# Minibinder substitutions against a Vojvodinavirus nucleotide pyrophosphohydrolase

Target, the Vojvodinavirus nucleotide pyrophosphohydrolase: MKRVQEALKRAVRLFEEALPKFDWGKSALDANAIQLLNEVPGEVRAVLNDWPPEPESRHTIDRVTEFHAIFKHPIADAPTPATKALRELRVRLIAEELTELCEALGVAVKIESNGVSSQFVVEAVKDDGDVDLVEAADALGDLDYVVQGANLVFGFPAEDVVREIHRANMSKLGEDGKPIYREDGKVVKGPNYTPPNVAAVLSEATGTDWAK

Starting minibinder: SMPKKPGETDEEKDERIKEIIKKIAKILEKIAEGKATKKDYQELEENLEELFGKGNPDVDMLMNLAHIAGAQKNRKTAKIITRFVLAYVYLNL

A model of the two together, with the target as the first chain:
């Protein structure tokens, strides 16, 4: 479906690019050729307009849902703290994939604490030639997979949450629709910025009040 | 474009092109009707190669479109695609 539609679109583009340069005086043309060249662009555009809609791409969470269902991993019906063991497992899986990413990119991560809070310290420790992009891509794919797994285990409406986060991030734009920068180059929140309201997202998804 | 044969006039080359296009059009009609055979696709490719040269990427594209047309269950769609193939041949002589 998509491959056929793309082939038709590419061919039509090439045709439309060539047509203005066409020499209508060529002696090999006859009346049928002239009629065909005039009629075909409209005919093919009509076919493309009626072409079946592209199948929905599968989101990562749909793939992970299938995996959890088959392998009997948890899929919660509503937001839940789950169990201590599940919270530890899901964070461990994410940390493991983050560790794989750091190794592939040659980045060291340390946790430093002052007794009140902890902070990650991040430092690139390998030269560009020692970066393993294949393993980095693998680790990022696995990280996406286990993050969506955590959403299923804790019963979060992941797509709705991301949509709200995206809305909030885009609300940083100025009234002219462009980013606003401080003199030091940092992006600042425009006058219409509103923070993400995840409690409202959870409330709508569950029919219960998560506002606090 | 297709080269002249030794001693061929421009008028003779044009007539040879017209004959090749007639062969192409006949095969495309069979494809549009869902009646084309493997041999018909082989002949179509040979005639396109004669016009445009072996290894020309336009031949590959046109053959791909011809196969797409032959695979369509909708005969109106198949006919429109084969008409496009023929129009593209004329456009790029």
């Amino acid at each position: 479906m998509k491959r056929v539609q793309e082939a038709l679109k590419r061919a039509v583009r090439l045709f439309e690019e060539a047509l203005p340069k066409f020499d209508w005086g060529k002696s090999a043309l006859d009346a049928n050729a002239i009629q065909l060249l005039n009629e075909v662009p409209g005919e093919v555009r009509a076919v493309l307009n009626d072409w079946p809609p592209e199948p929905e791409s599968r989101h990562t969470i749909d793939r992970v849902t299938e995996f959890h269902a088959i392998f009997k991993h948890p899929i919660a019906d509503a937001p839940t703290p789950a169990t201590k063991a599940l919270r530890e497992l899901r964070v461990r899986l994410i940390a493991e994939e983050l560790t794989e990413l750091c190794e592939a990119l040659g980045v060291a991560v340390k946790i430093e604490s002052n007794g009140v809070s902890s902070q990650f310290v991040v430092e690139a420790v390998k030269d560009d030639g020692d970066v393993d992009l294949v393993e980095a891509a693998d680790a990022l794919g696995d990280l996406d997979y286990v993050v969506q797994g955590a959403n299923l285990v804790f019963g979060f409406p992941a797509e709705d949450v991301v949509r709200e986060i995206h809305r909030a991030n885009m609300s940083k734009l100025g009234e002219d629709g462009k980013p606003i920068y401080r003199e030091d180059g940092k992006v600042v929140k425009g006058p219409n910025y509103t923070p993400p309201n995840v409690a409202a997202v959870l409330s709508e998804a569950t029919g219960t009040d998560w506002a606090k | 474009s297709m080269p002249k044969k030794p001693g061929e006039t421009d008028e003779e080359k044009d007539e040879r092109i017209k004959e090749i296009i007639k062969k192409i059009a006949k095969i495309l009609e069979k494809i549009a009707e869902g009646k084309a055979t493997k041999k018909d696709y082989q002949e179509l490719e040979e005639n396109l190669e004669e016009l445009f040269g072996k290894g020309n990427p336009d031949v590959d594209m046109l053959m791909n479109l011809a196969h797409i047309a032959g695979a369509q269950k909708n005969r109106k769609t198949a006919k429109i695609i084969t008409r496009f193939v023929l129009a593209y041949v004329y456009l790029n002589l």

All structures were predicted, and every outcome came from comparing computed interfaces rather than from measurement.

## Lysine 18 to serine, tyrosine 88 to isoleucine, leucine 91 to tryptophan

In the starting binder, Lys18 on helix 1 touched target Ala28. On helix 4, Tyr88 lay against target Phe15, and Leu91 sat among target Phe15, Ala18, Leu19, Phe22 and Leu37. With all three replaced, the mutant ranked worse, leaving the starting design as the current lead.

Ser18 and Ile88 made no lasting contacts, and Trp91 lost target Leu37, although binder Gln72 gained target Trp51. Reduced packing probably contributed, but no single substitution could be blamed.

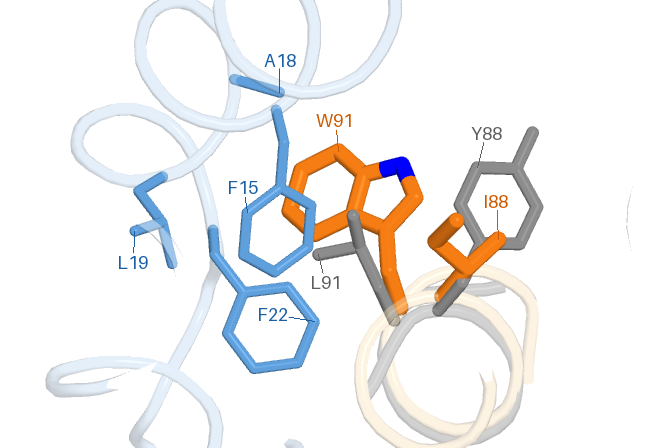
Leucine 91 to tryptophan and tyrosine 88 to isoleucine, with the old binder overlaid on the new pose, old side chains gray, new ones orange, and target Phe15, Ala18, Leu19 and Phe22 blue. In every panel, a dashed line is a polar contact in that particular model; only those that persist from model to model count as bonds in the text.

## Leucine 91 to tyrosine

Binder Leu91, in the hydrophobic patch around target Phe15 and Phe22, was next changed alone. Predicted affinity fell sharply, and the binder could not be placed reliably. Size alone seemed an unlikely cause, since the mutant with the larger tryptophan had still docked. The patch may have been unable to satisfy a buried hydroxyl.

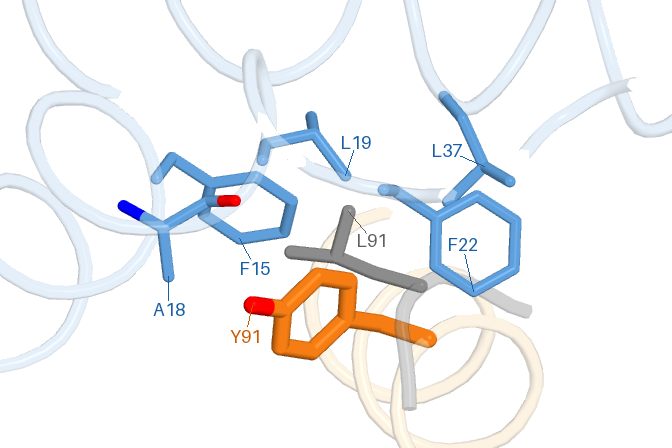
Leucine 91 to tyrosine beside target Phe15, Ala18, Leu19, Phe22 and Leu37.

## Isoleucine 81 to tyrosine, arginine 83 to valine, leucine 86 to glutamate

On binder helix 4, Ile81 touched target Leu8, while Arg83 and Leu86 both met target Leu36. Arg83 also formed salt bridges with target Glu39 and Glu43. The combination was predicted to be severely damaging.

No credible binding arrangement emerged. Valine could not supply the salt bridges, glutamate put charge at a hydrophobic contact, and tyrosine added bulk, so any of them might have been responsible.

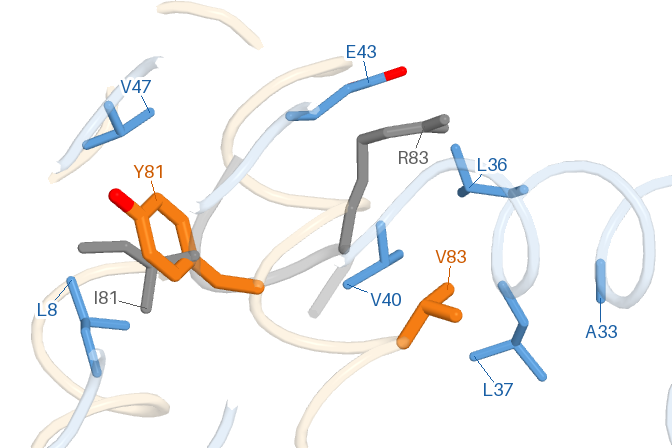
Arginine 83 to valine and isoleucine 81 to tyrosine, with target residues including Leu8, Leu36 and Glu43.

## Alanine 87 to leucine

The methyl group of Ala87, on binder helix 4, nestled against target Phe15, Leu36 and Val40. With leucine there, the modelled interface deteriorated drastically, and the binder's position became uncertain. Although the surroundings were hydrophobic, they probably left no room for a larger side chain.

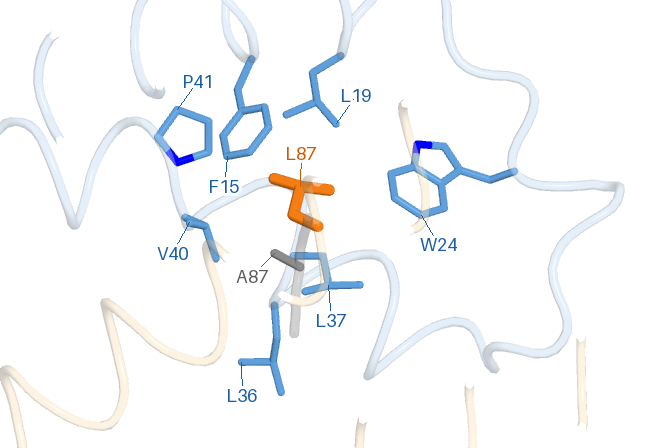
Alanine 87 to leucine among target residues including Phe15, Leu36 and Val40.

## Isoleucine 68 to tyrosine, alanine 87 to leucine, leucine 91 to serine

Ile68 on binder helix 3 touched target Val4, while binder Ala87 and Leu91 both bordered target Phe15. This mutant ranked far below the current lead and had no dependable docked structure. Leucine 87 had been enough to cause that alone, so any cost of tyrosine 68 or the small, polar serine 91 remained hidden.

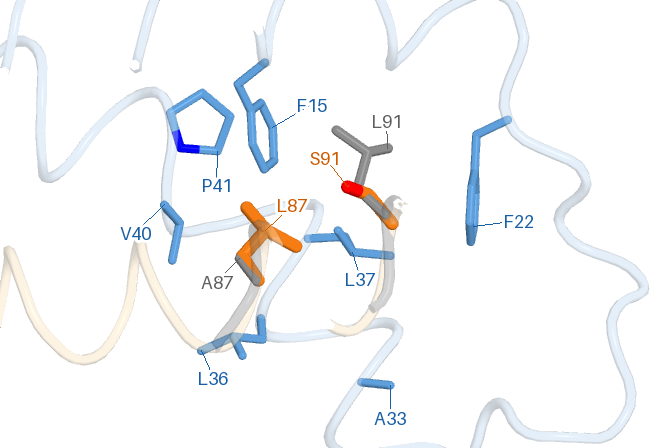
Alanine 87 to leucine and leucine 91 to serine, overlaid on the earlier design's pose near target Phe15, Phe22, Leu36 and Val40.

## Isoleucine 80 to leucine, phenylalanine 84 to tyrosine, alanine 87 to leucine

Binder Ile80 rested on target Glu43, Val44 and Val47. One helical turn along, Phe84 contacted target Ala11, Val12, Phe15, Val40 and Val44, sharing Phe15 and Val40 with binder Ala87. Replacing all three was predicted to diminish binding greatly.

The complex was again poorly defined. Crowding at position 87 was a sufficient explanation, so little was learned about the other two substitutions.

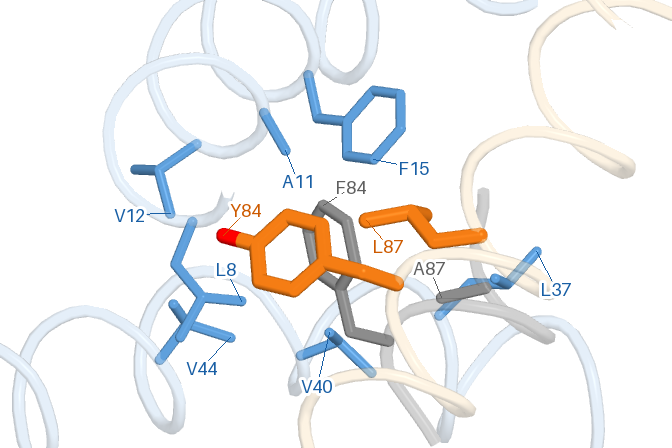
Phenylalanine 84 to tyrosine and alanine 87 to leucine near target Ala11, Phe15, Val40 and Val44.

## Lysine 73 to glutamate

Lys73 lay in a binder loop and had no persistent target contact. Reversing its charge was predicted to be advantageous, and this mutant became the current lead.

Glu73 only grazed target Pro55 and Glu56. However, binder Asn74 and Thr77 now leaned on target Pro53, and Asn74 formed a hydrogen bond to the backbone of target Glu54. The benefit may therefore have been indirect, arising from how the whole loop settled against the target.

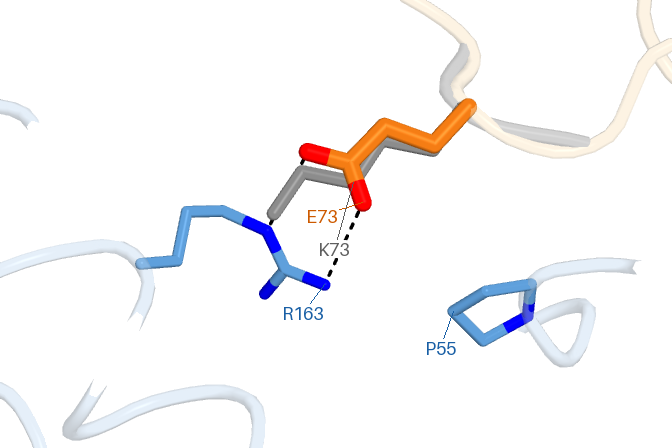
Lysine 73 to glutamate near target Pro55 and Arg163, with the old binder overlaid on the new pose.

## Asparagine 47 to leucine

Asn47 on binder helix 2 did not engage the target. Leucine was predicted to be tolerated, with no clear gain, and was not kept. It also stayed out of the interface, so its hydrophobic surface presumably had nothing on the target to cover.

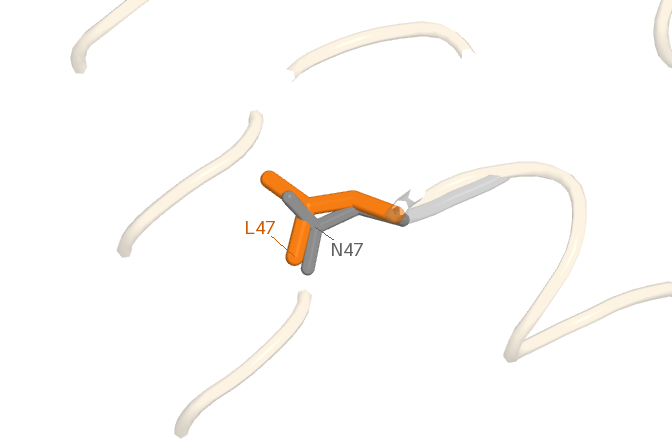
Asparagine 47 to leucine, with no target residue close enough to draw.

## Arginine 83 to isoleucine, tyrosine 88 to serine, leucine 91 to glutamate

Binder Arg83 paired with target Glu39 and Glu43, while binder Tyr88 and Leu91 covered target Phe15. Predicted affinity fell steeply for this mutant, which found no convincing position on the target. Lost salt bridges, a missing aromatic ring and a carboxylate facing a hydrophobic patch were all plausible causes, and they could not be separated.

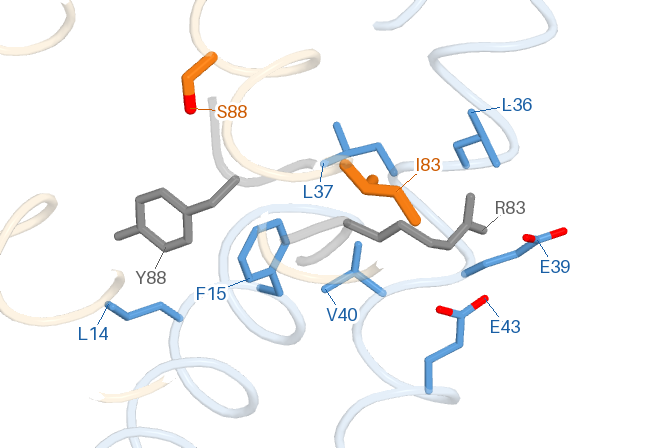
Arginine 83 to isoleucine and tyrosine 88 to serine, with target residues including Phe15, Glu39 and Glu43.

## Glutamate 73 to phenylalanine, phenylalanine 84 to leucine, tyrosine 88 to phenylalanine

In the current lead, Glu73 brushed target Pro55 and Glu56, Phe84 spanned target Ala11, Val12, Phe15, Val40 and Val44, and Tyr88 touched target Phe15. The modelled interface improved, and all three substitutions were carried forward.

Leu84 kept target Phe15, Val40 and Val44, while Phe88 reached target Ala11 as well as Phe15. Phe73 had no stable partner. Binder Lys18, Met61 and Asn74 lost their packing against target Ala28, Ala11 and Pro53, respectively.

A smaller residue at 84 and a ring without a hydroxyl at 88 may have fitted better around target Phe15. The contacts alone did not explain the gain, however, and no substitution was isolated.

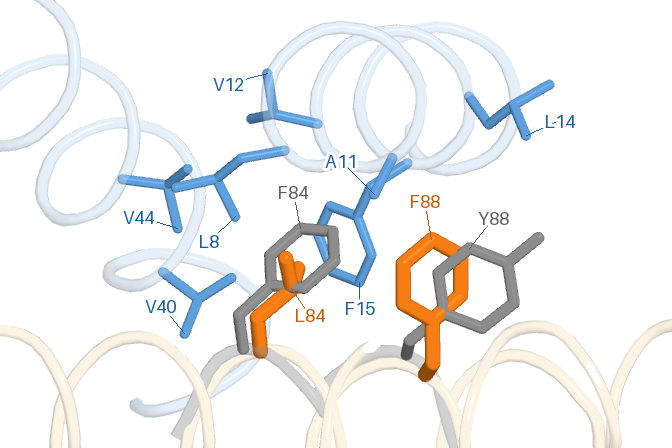
Phenylalanine 84 to leucine and tyrosine 88 to phenylalanine near target Ala11, Phe15, Val40 and Val44.

## Asparagine 92 to phenylalanine

Asn92, at the end of binder helix 4, had no regular partner on the target. The mutant ranked about level with the current lead and was set aside. Phe92 found no partner either, probably because one step around the helix from Leu91 turned it away from the hydrophobic patch.

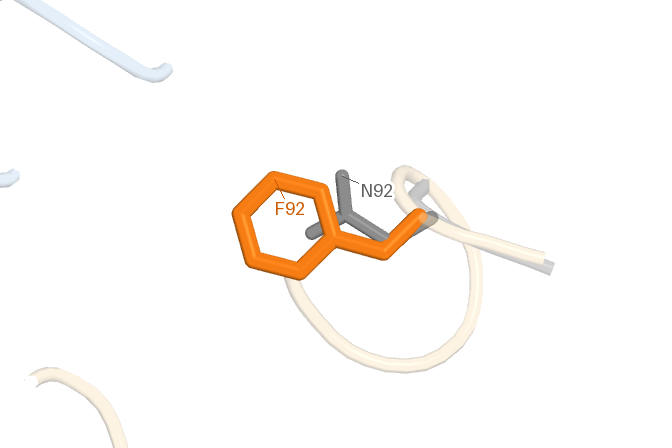
Asparagine 92 to phenylalanine, with no target residue within drawing range.

## Isoleucine 81 to glutamate, arginine 83 to methionine, tyrosine 90 to phenylalanine

Binder Ile81 met target Leu8, Arg83 bridged target Glu39 and Glu43, and Tyr90 lay across target Leu29, Ala33, Leu36 and Leu37. Together, these helix 4 substitutions were predicted to be highly damaging, leaving no trustworthy pose.

Every mutant lacking Arg83 had fared this way, which suggested that its charge mattered. Each had also put glutamate at a hydrophobic contact, however, an equally plausible cause. The effect of removing the Tyr90 hydroxyl remained unknown.

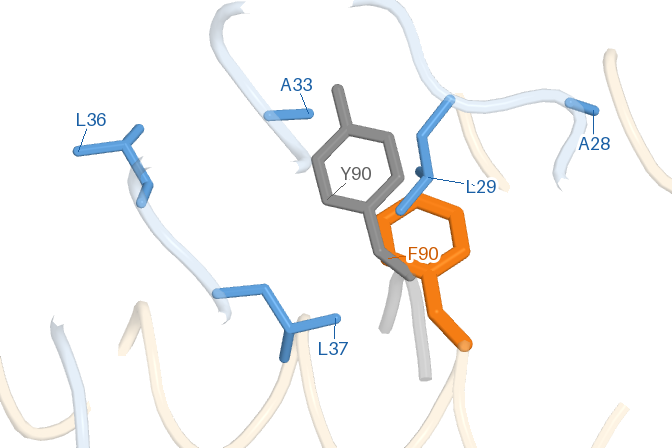
Tyrosine 90 to phenylalanine beside target Ala28, Leu29, Ala33, Leu36 and Leu37.

## Leucine 65 to alanine

Leu65 on binder helix 3 touched target Ala11. Shortening it was predicted to diminish binding substantially.

Ala65 no longer held the target, and binder Ile68, Ile81 and Leu84 lost target Val4, Leu8 and Phe15, respectively. New packing by binder Asp14, Lys18 and Thr77 against target Ser27, Ala28 and Trp51 did not compensate. These widespread changes suggested that Leu65 had helped seat helices 3 and 4 against the target's first helix.

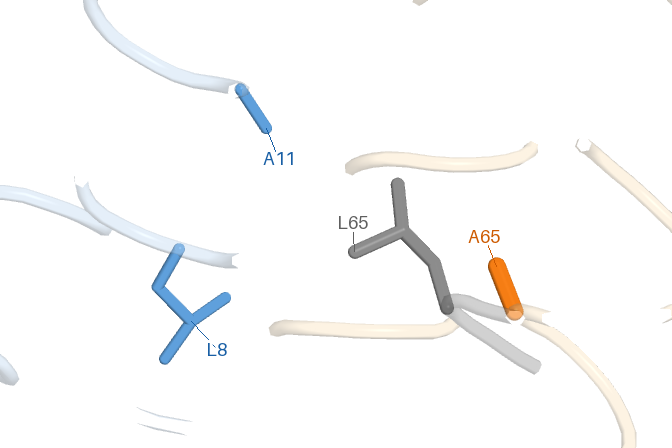
Leucine 65 to alanine beside target Leu8 and Ala11.

## Methionine 63 to leucine

Met63 also lay on binder helix 3, but made no sustained target contact. Predicted affinity hardly moved with leucine, and the current lead stood. Leu63 likewise remained off the interface, consistent with a conservative exchange outside the binding face.

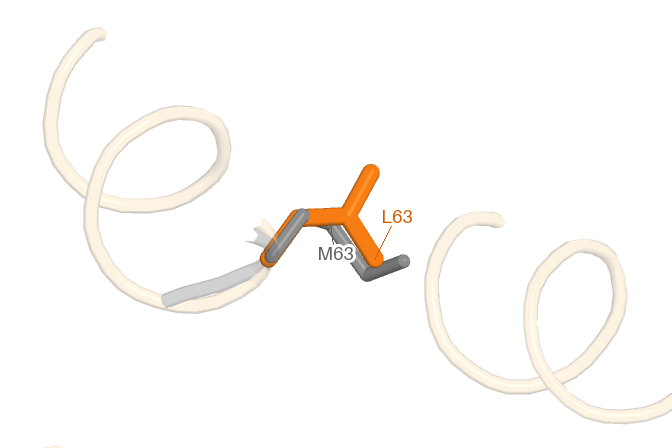
Methionine 63 to leucine, with no target residue near enough to show.

## Leucine 86 to arginine

Leu86 on binder helix 4 rested against target Leu36. The modelled interface was essentially as good with arginine, which was not adopted. Arg86 kept the contact, perhaps using its aliphatic stem while leaving its charge exposed to solvent.

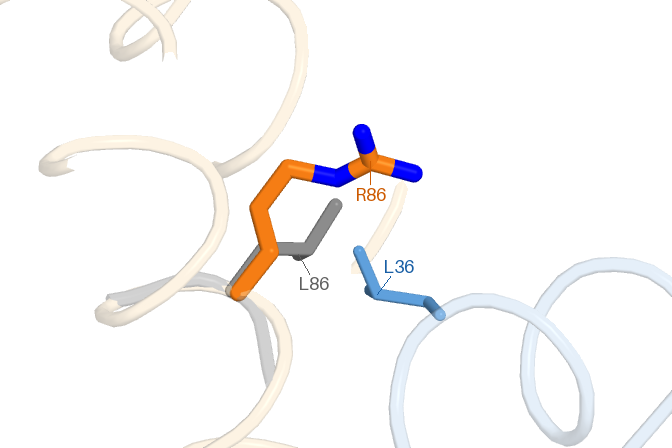
Leucine 86 to arginine beside target Leu36.

## The resulting design and the target's preferences

The best design ranked far above the start. It differed by lysine 73 to phenylalanine (by way of glutamate), phenylalanine 84 to leucine and tyrosine 88 to phenylalanine, and its interface was predicted with confidence.

Its sequence: SMPKKPGETDEEKDERIKEIIKKIAKILEKIAEGKATKKDYQELEENLEELFGKGNPDVDMLMNLAHIAGAQFNRKTAKIITRLVLAFVYLNL

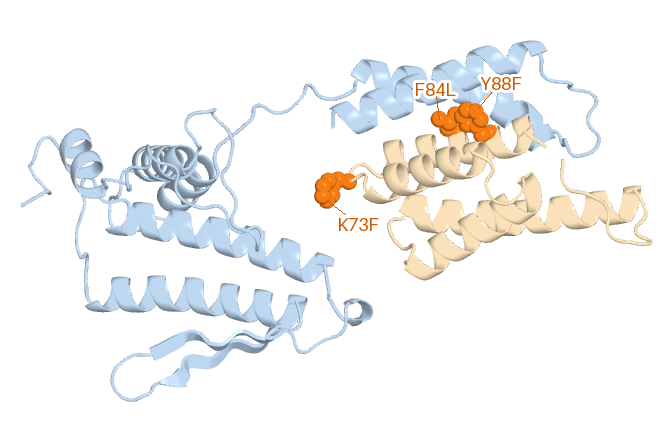
The whole complex, with the target pale blue, the binder pale orange and side chains that differ from the start as orange spheres.

The predictions favored a hydrophobic face on binder helix 4, laid across the target helices bearing Phe15 and Val40. Aliphatic Ile80, Ile81, Leu84 and Leu91, small Ala87, and aromatic Phe88 and Tyr90 carried that face, supported by Leu65 and Ile68 from helix 3.

Polar contacts bordered it. Binder Arg83 paired with target Glu39 and Glu43, while binder Asp14 and the Leu93 backbone formed hydrogen bonds to target Ser27 and Lys26, respectively. Binder position 86 accepted leucine or arginine, and the substitutions at 47, 63 and 92 offered nothing. Position 73 could influence the ranking despite little direct contact.

Single substitutions gave the clearest predicted warnings, against added bulk at binder position 87, tyrosine at 91 and truncation at 65. Less certainly, because the evidence came from combined substitutions, the predictions favored keeping a positive charge at 83 and keeping glutamate out of 81, 86 and 91.